# Design review: a minibinder against D-glycero-beta-D-manno-heptose 1-phosphate adenylyltransferase

The target was bacterial D-glycero-beta-D-manno-heptose 1-phosphate adenylyltransferase.

Target sequence: MINTQSKIFENLPPALEVIHQWQAAGDKIVFTNGCFDILHLGHVDHLEKARHLGNKLVLGLNTDSSICRLKGPERPLQDEMSRARVMASLLFVDMVILFSEDTPYELIAAIKPDILVKGDDYAIENIVGHDIVQKNGGIVKTITLVQGYSTTRIIEKIKKQIKS

Starting binder: MSEILRAVRELLRSASDQDLDWLAKQVRKEAKKKGGELTPSEYFKVFVKMFLGGPGDSDDLKYSEEEMAEAGRVVRAAVRRAEARMAARAAR

The two are predicted to dock like this:
Amino acid sequence: MINTQSKIFENLPPALEVIHQWQAAGDKIVFTNGCFDILHLGHVDHLEKARHLGNKLVLGLNTDSSICRLKGPERPLQDEMSRARVMASLLFVDMVILFSEDTPYELIAAIKPDILVKGDDYAIENIVGHDIVQKNGGIVKTITLVQGYSTTRIIEKIKKQIKS
Amino acid sequence: MSEILRAVRELLRSASDQDLDWLAKQVRKEAKKKGGELTPSEYFKVFVKMFLGGPGDSDDLKYSEEEMAEAGRVVRAAVRRAEARMAARAAR
Repeated sequence: MINTQSKIFENLPPALEVIHQWQAAGDKIVFTNGCFDILHLGHVDHLEKARHLGNKLVLGLNTDSSICRLKGPERPLQDEMSRARVMASLLFVDMVILFSEDTPYELIAAIKPDILVKGDDYAIENIVGHDIVQKNGGIVKTITLVQGYSTTRIIEKIKKQIKS
Repeated sequence: MSEILRAVRELLRSASDQDLDWLAKQVRKEAKKKGGELTPSEYFKVFVKMFLGGPGDSDDLKYSEEEMAEAGRVVRAAVRRAEARMAARAAR
């Protein structure tokens, strides 16, 4: 039976129990984080490629308050539980963890992923948690982003069509 | 003034000394790559990558260059304070 809710964790200790079971079974853990507001091809392509780097993909999902601070009061368009359920529905996402910390540093330190992934718009040395992952023998990688997709571009396209 | 300026100040206030030390180190690395001092807008962009980590998130912002520079000056001040703390610690 498919159960997307079972992939979603609001608290770290229960998530770590599952992650530790995976690690004990020899699974390579891939970690990435993000806002993931309106799902688009850029998200899907990036996450599928990230999942192929290992055996389990753990997604750190930013809470609504952290997204709102930097993207403006009208973002996110979808609340954090909706975003979590949408992301948990992807075949190549094995776990979604909500985190309220300002950065994913503490989450990465607790998980100790084998592979930490960001888009190629990041230099490796600028990726939060790169030092922890490399110190623990893991790998930090970037993945080329598919051009032309963003939540903002979707919003702009909708607004343009409504006005016309 | 701007809502992004208020948000940046709040995030900097709540950031740990470790987070701010990390930010200062990243600014120094970017300045070395550029071969010179970062502009205020570039300080802002380094800061944003610390908090918005998803694919394309740091480029999915609708702020003017002027707004980014204003926020970046606040980031720069915080980085300079962190550098002073690190220098004082190293002098022990």

All structures and outcomes here were predicted by a structural model and remain unverified by experiment.

## The second helix and the loop

The first variant combined W22L and K62D. The binder's Trp22 had rested on the target's Val128, while its Lys62 had touched target Thr152 and paired with Glu156, close to the like-charged Lys159. The variant was predicted to bind much better and became the incumbent, the basis for subsequent mutations. Leu22 contacted target Asn126 and Val128; Asp62 lay against target Arg75 and made a backbone hydrogen bond with Lys71. An acid plausibly suited these basic surroundings, though either mutation could have been responsible.

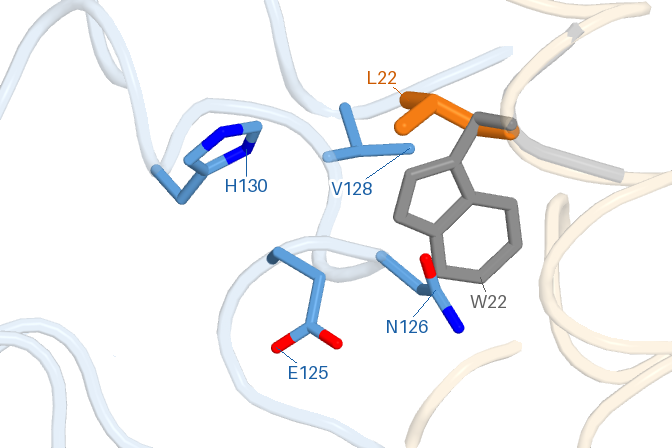
W22L beside target Asn126 and Val128, with the old side chain gray, the new one orange and target residues blue. Throughout, dashed lines are the polar contacts of just the one model drawn; some don't hold up in repeat predictions, and the text doesn't count them.

L11A and L61I changed the binder's Leu11, which touched target Arg69, Leu70 and Asp102, and its Leu61, which touched target Lys71. Binding was far less likely, by the model. Ile61 kept its partner but Ala11 had no stable contact, suggesting that alanine was too short.

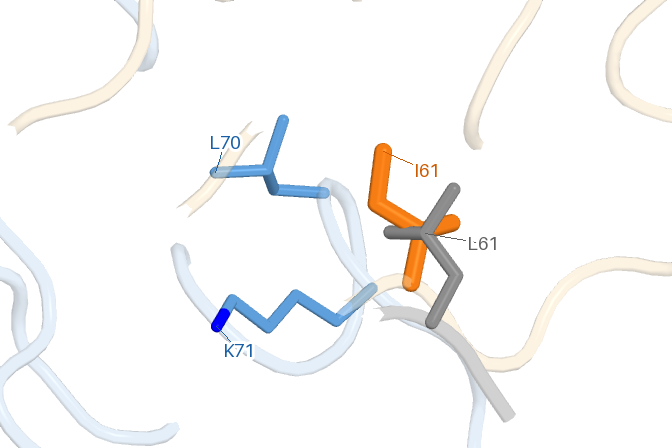
L61I near target Leu70 and Lys71.

## Around target Leu70 and Lys71

I4E and F44Y replaced an isoleucine that grazed target Arg69 and a phenylalanine resting on target Leu70. Predicted binding was worse. Glu4 stayed peripheral, while Tyr44 hydrogen-bonded to Leu70's backbone, perhaps a poor exchange for nonpolar packing.

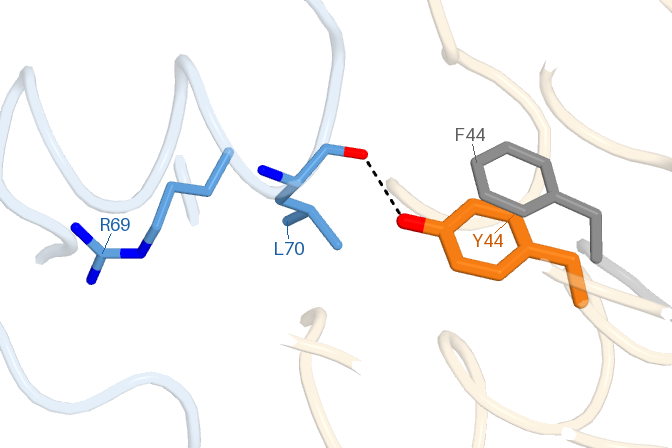
F44Y beside target Arg69 and Leu70.

K25Q came with D60Y. Binder Lys25 had only brushed target Asn126, whereas Asp60 had formed salt bridges with target Lys71 and Arg75 and hydrogen bonds with Thr151 and Thr152. The variant was predicted to bind much worse. It could not be placed reliably, probably because tyrosine could not sustain the carboxylate's network.

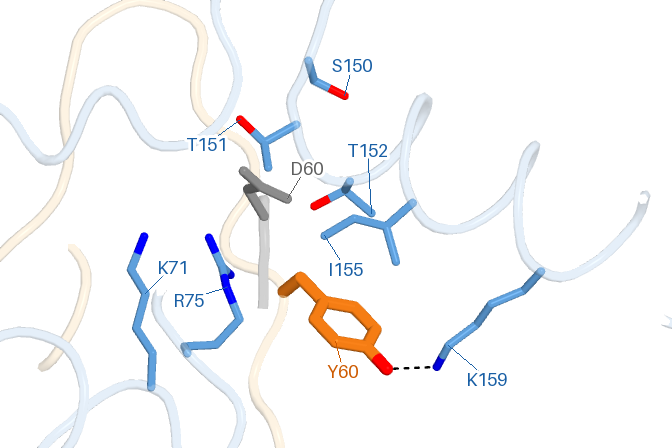
D60Y with target Lys71, Arg75, Thr151 and Thr152.

Q18F and L52V altered the binder's Gln18, hydrogen-bonded to target Asp131, and its Leu52, nestled among target Cys35, Asn62, Ile67, Leu70 and Lys71. The model rated this pair less likely to bind. Phe18 lay against Asp131 without the hydrogen bond, and Val52 touched target Leu70, Asp102 and Thr103. Valine may have been too short for leucine's pocket.

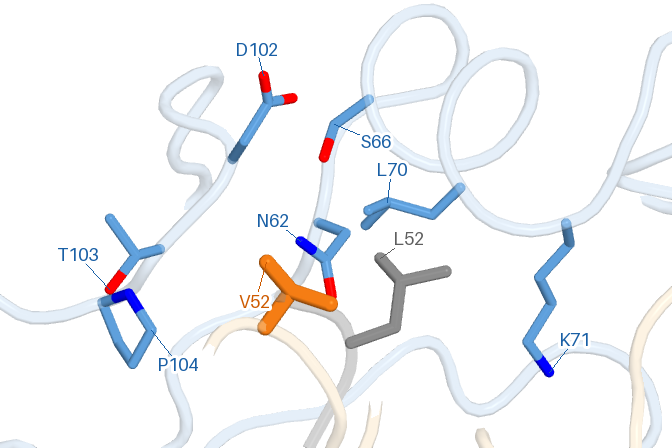
L52V among target Asn62, Leu70, Asp102 and Thr103.

## The target's Asp121–Val128 stretch and Arg75

L22N and K49L changed the leucine on target Asn126 and Val128, and a lysine that contacted target Tyr122 and formed a salt bridge with Asp121. Predicted binding fell sharply. Asn22 had no lasting contact, and Leu49 held only Tyr122. Lost packing and lost charge pairing could both have contributed.

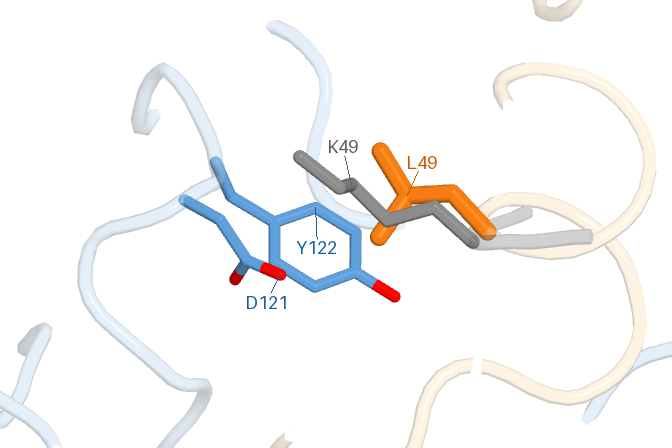
K49L beside target Asp121 and Tyr122.

L11S and L22Q made two binder leucines polar, the first facing target Arg69, Leu70 and Asp102, the second Asn126 and Val128. This variant was far less likely to bind, by the model. Ser11 hydrogen-bonded to Asp102, and Gln22 merely skimmed target Glu125 and Asn126. Polar contact apparently could not replace the leucines' packing.

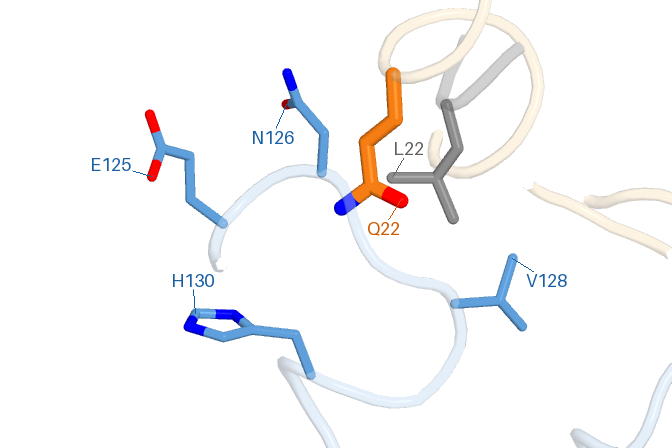
L22Q near target Glu125, Asn126 and Val128.

K25Q returned with D62Y. Binder Lys25 had lain at the edge of target Asn126, and Asp62 against target Arg75 and the Lys71 backbone. The pair was predicted to bind much worse. Gln25 remained marginal; Tyr62 kept the backbone bond and spread across target Pro73, Glu74 and Arg75. Broader contact may not have compensated for the missing negative charge.

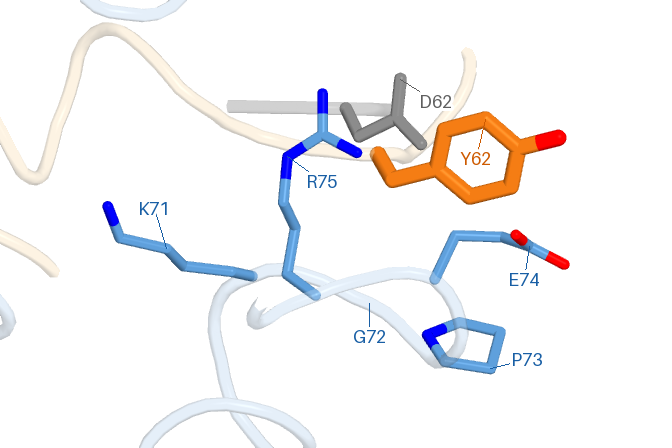
D62Y along target Lys71 through Arg75.

K49R and M50Q changed neighbors in the third helix: the lysine on target Asp121 and Tyr122, and a methionine loosely adjoining target Thr103, Tyr122 and Val128. Modelled binding was far worse. Arg49 preserved lysine's interactions, and Gln50 gained a hydrogen bond to target Asn126's backbone. Binder Phe51 left target Leu70, but the contacts offered no clear explanation for so large a drop.

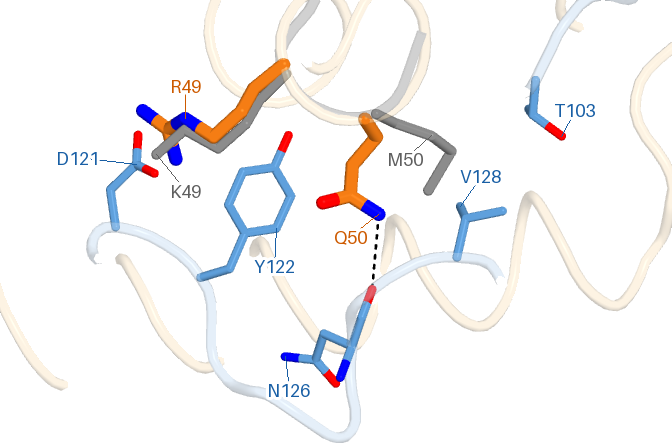
K49R and M50Q with target Asp121, Tyr122 and Asn126.

K49L and D62Q neutralized the binder's charges beside target Asp121 and Arg75, respectively. By the model, binding became much less likely. Leu49 again lacked the salt bridge, while Gln62 kept aspartate's contacts and added a hydrogen bond to target Thr152. One or both charges probably mattered more than that extra bond.

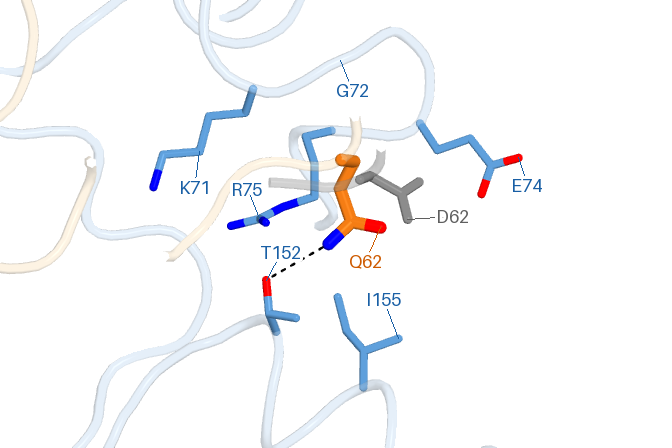
D62Q near target Lys71, Arg75 and Thr152.

## The third helix's tip and the adjoining loop

L52I and L61E replaced the leucine in the pocket around target Ile67 and the leucine on target Lys71. The variant was predicted to bind far worse, and no dependable binding geometry emerged. Isoleucine's branching near the backbone may have fitted poorly, or another acid may have disturbed the already acidic loop.

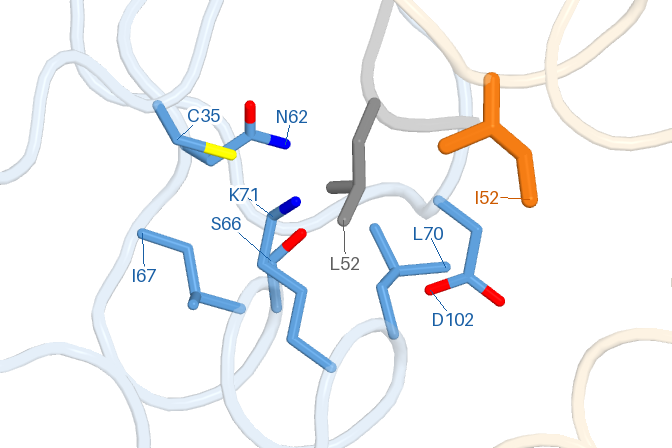
L52I with target Cys35, Asn62, Ile67 and Leu70.

L52F and D60E enlarged that pocket leucine and the aspartate linking target Lys71, Arg75, Thr151 and Thr152. Binding was much less likely, by the model. Phe52 additionally reached target Ser66 and Asp102, but Glu60 lost Lys71, and binder Leu11 left target Arg69 and Leu70. The added bulk may have shifted the binder.

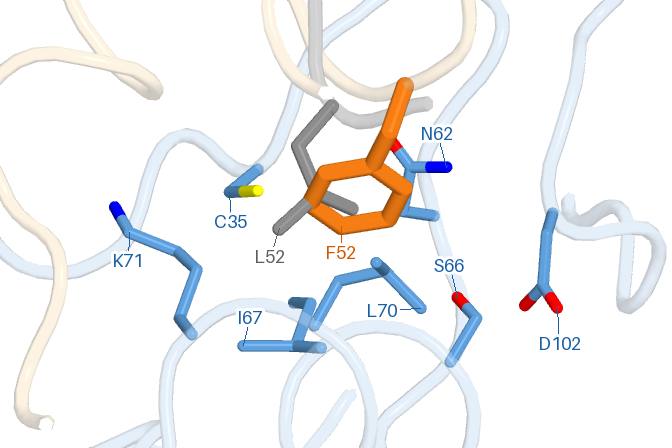
L52F among target Ser66, Ile67, Leu70 and Asp102.

L22Q and P55T changed the leucine on target Asn126 and Val128 and a proline against target Phe36 and His46. Predicted binding dropped steeply, leaving no trustworthy pose to inspect. Possible causes included lost leucine packing and the removal of proline's stiffening ring.

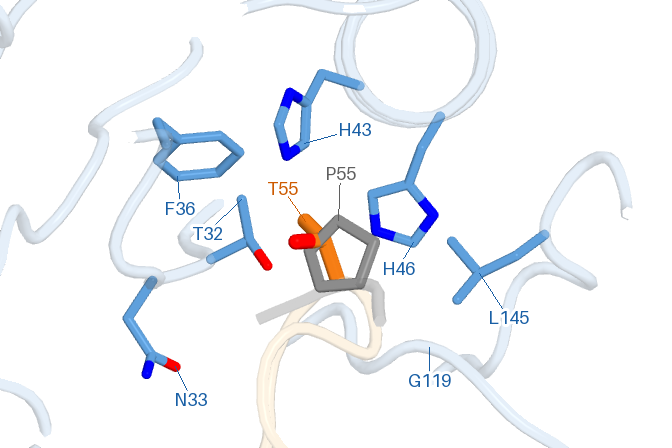
P55T near target Phe36, His43 and His46.

## Target Asp102, Ala123 and the Ile67 pocket

S14R and K29V altered the binder's Ser14, hydrogen-bonded to target Asp102, and its Lys29, resting on target Ala123. This variant was predicted to bind better and became the incumbent. Arg14 formed a salt bridge with Asp102 despite the nearby target Arg69, and Val29 retained Ala123. The new charge pair was a plausible cause, though it was never tested alone.

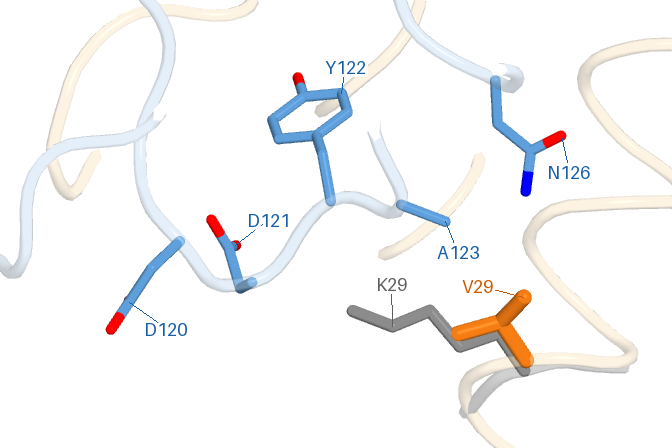
K29V beside target Ala123.

Q18S and L52P replaced the glutamine bonded to target Asp131 and the pocket leucine, whose backbone now also bonded to target Asn33. The model found this variant far less likely to bind and could not position it with confidence. Proline may have distorted the helix end while leaving the pocket underfilled.

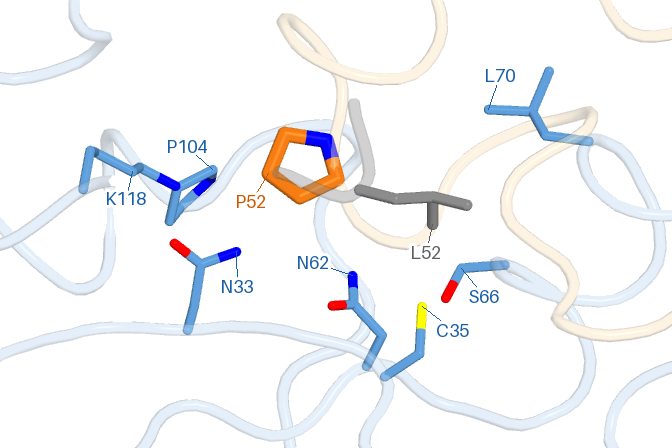
L52P overlaid on the earlier pose, with target Asn33, Cys35, Asn62 and Leu70.

I4L and V29H changed an isoleucine with no consistent target contact and the valine on target Ala123. Predicted binding improved, and both mutations passed into the incumbent. Leu4 only grazed target Arg69 and His29 stayed on Ala123, which explained little. The benefit may have been indirect, since binder Phe51 and Tyr63 gained hydrogen bonds to target Asn62 and Gly72, respectively.

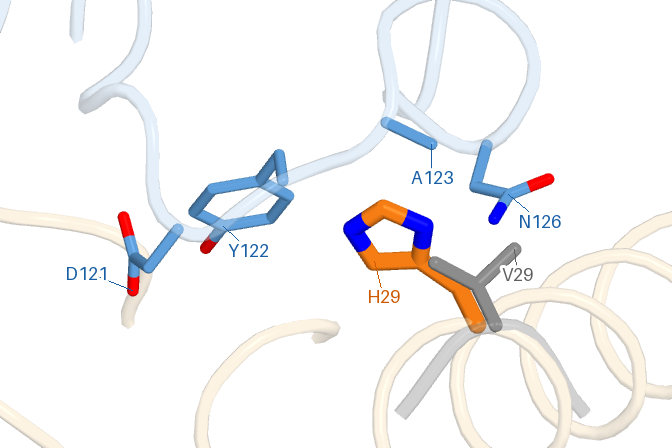
V29H near target Ala123 and Asn126.

L52F and D60E were repeated on this incumbent, where Leu52 still filled its pocket and Asp60 still paired with target Lys71 and Arg75. The variant was predicted to bind much worse. Phe52 gained target Gly34 and Lys118 but lost Leu70 and Lys71; Glu60 touched target Ser150 and Thr152 with neither salt bridge. Again, at least one site seemed intolerant of a larger side chain.

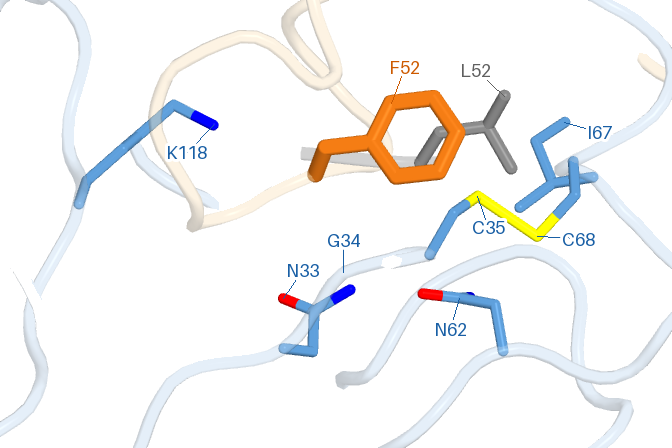
L52F among target Gly34, Cys35, Asn62, Ile67 and Lys118.

## The whole interface

The best design carried I4L, S14R, W22L, K29H and K62D. It had a confidently modelled interface and was predicted to bind far better than the start.

Final binder: MSELLRAVRELLRRASDQDLDLLAKQVRHEAKKKGGELTPSEYFKVFVKMFLGGPGDSDDLDYSEEEMAEAGRVVRAAVRRAEARMAARAAR

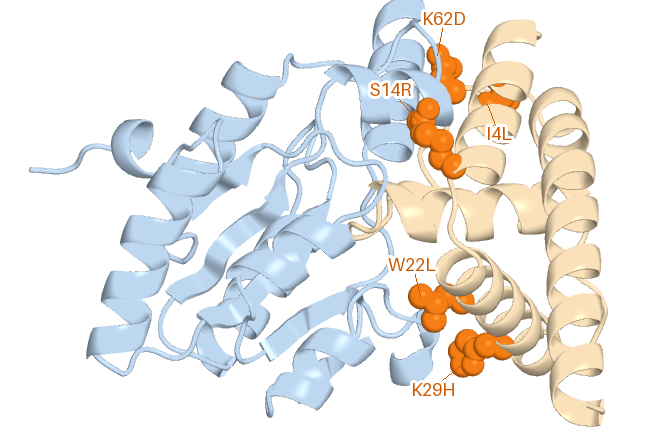
The final complex, with the target pale blue, the binder pale orange and side chains that differ from the start as orange spheres.

Because mutations came in pairs, preferences at single positions remained inferences. The predictions favored binder leucines at 52 for the target's Ile67 pocket, at 11 against target Leu70 and at 22 against target Val128. They also favored complementary charges: binder Asp60 and Asp62 by target Lys71 and Arg75, Lys49 by target Asp121 and possibly Arg14 by target Asp102. Binder Gln18, Phe44, Met50, Pro55 and Leu61 appeared worth keeping, while position 29 accepted varied side chains.

The changes to avoid, by the model, were shrinking the contact leucines or making them polar, removing the charges at 49, 60 or 62, and assuming that similar side chains could stand in for Leu52 or Asp60.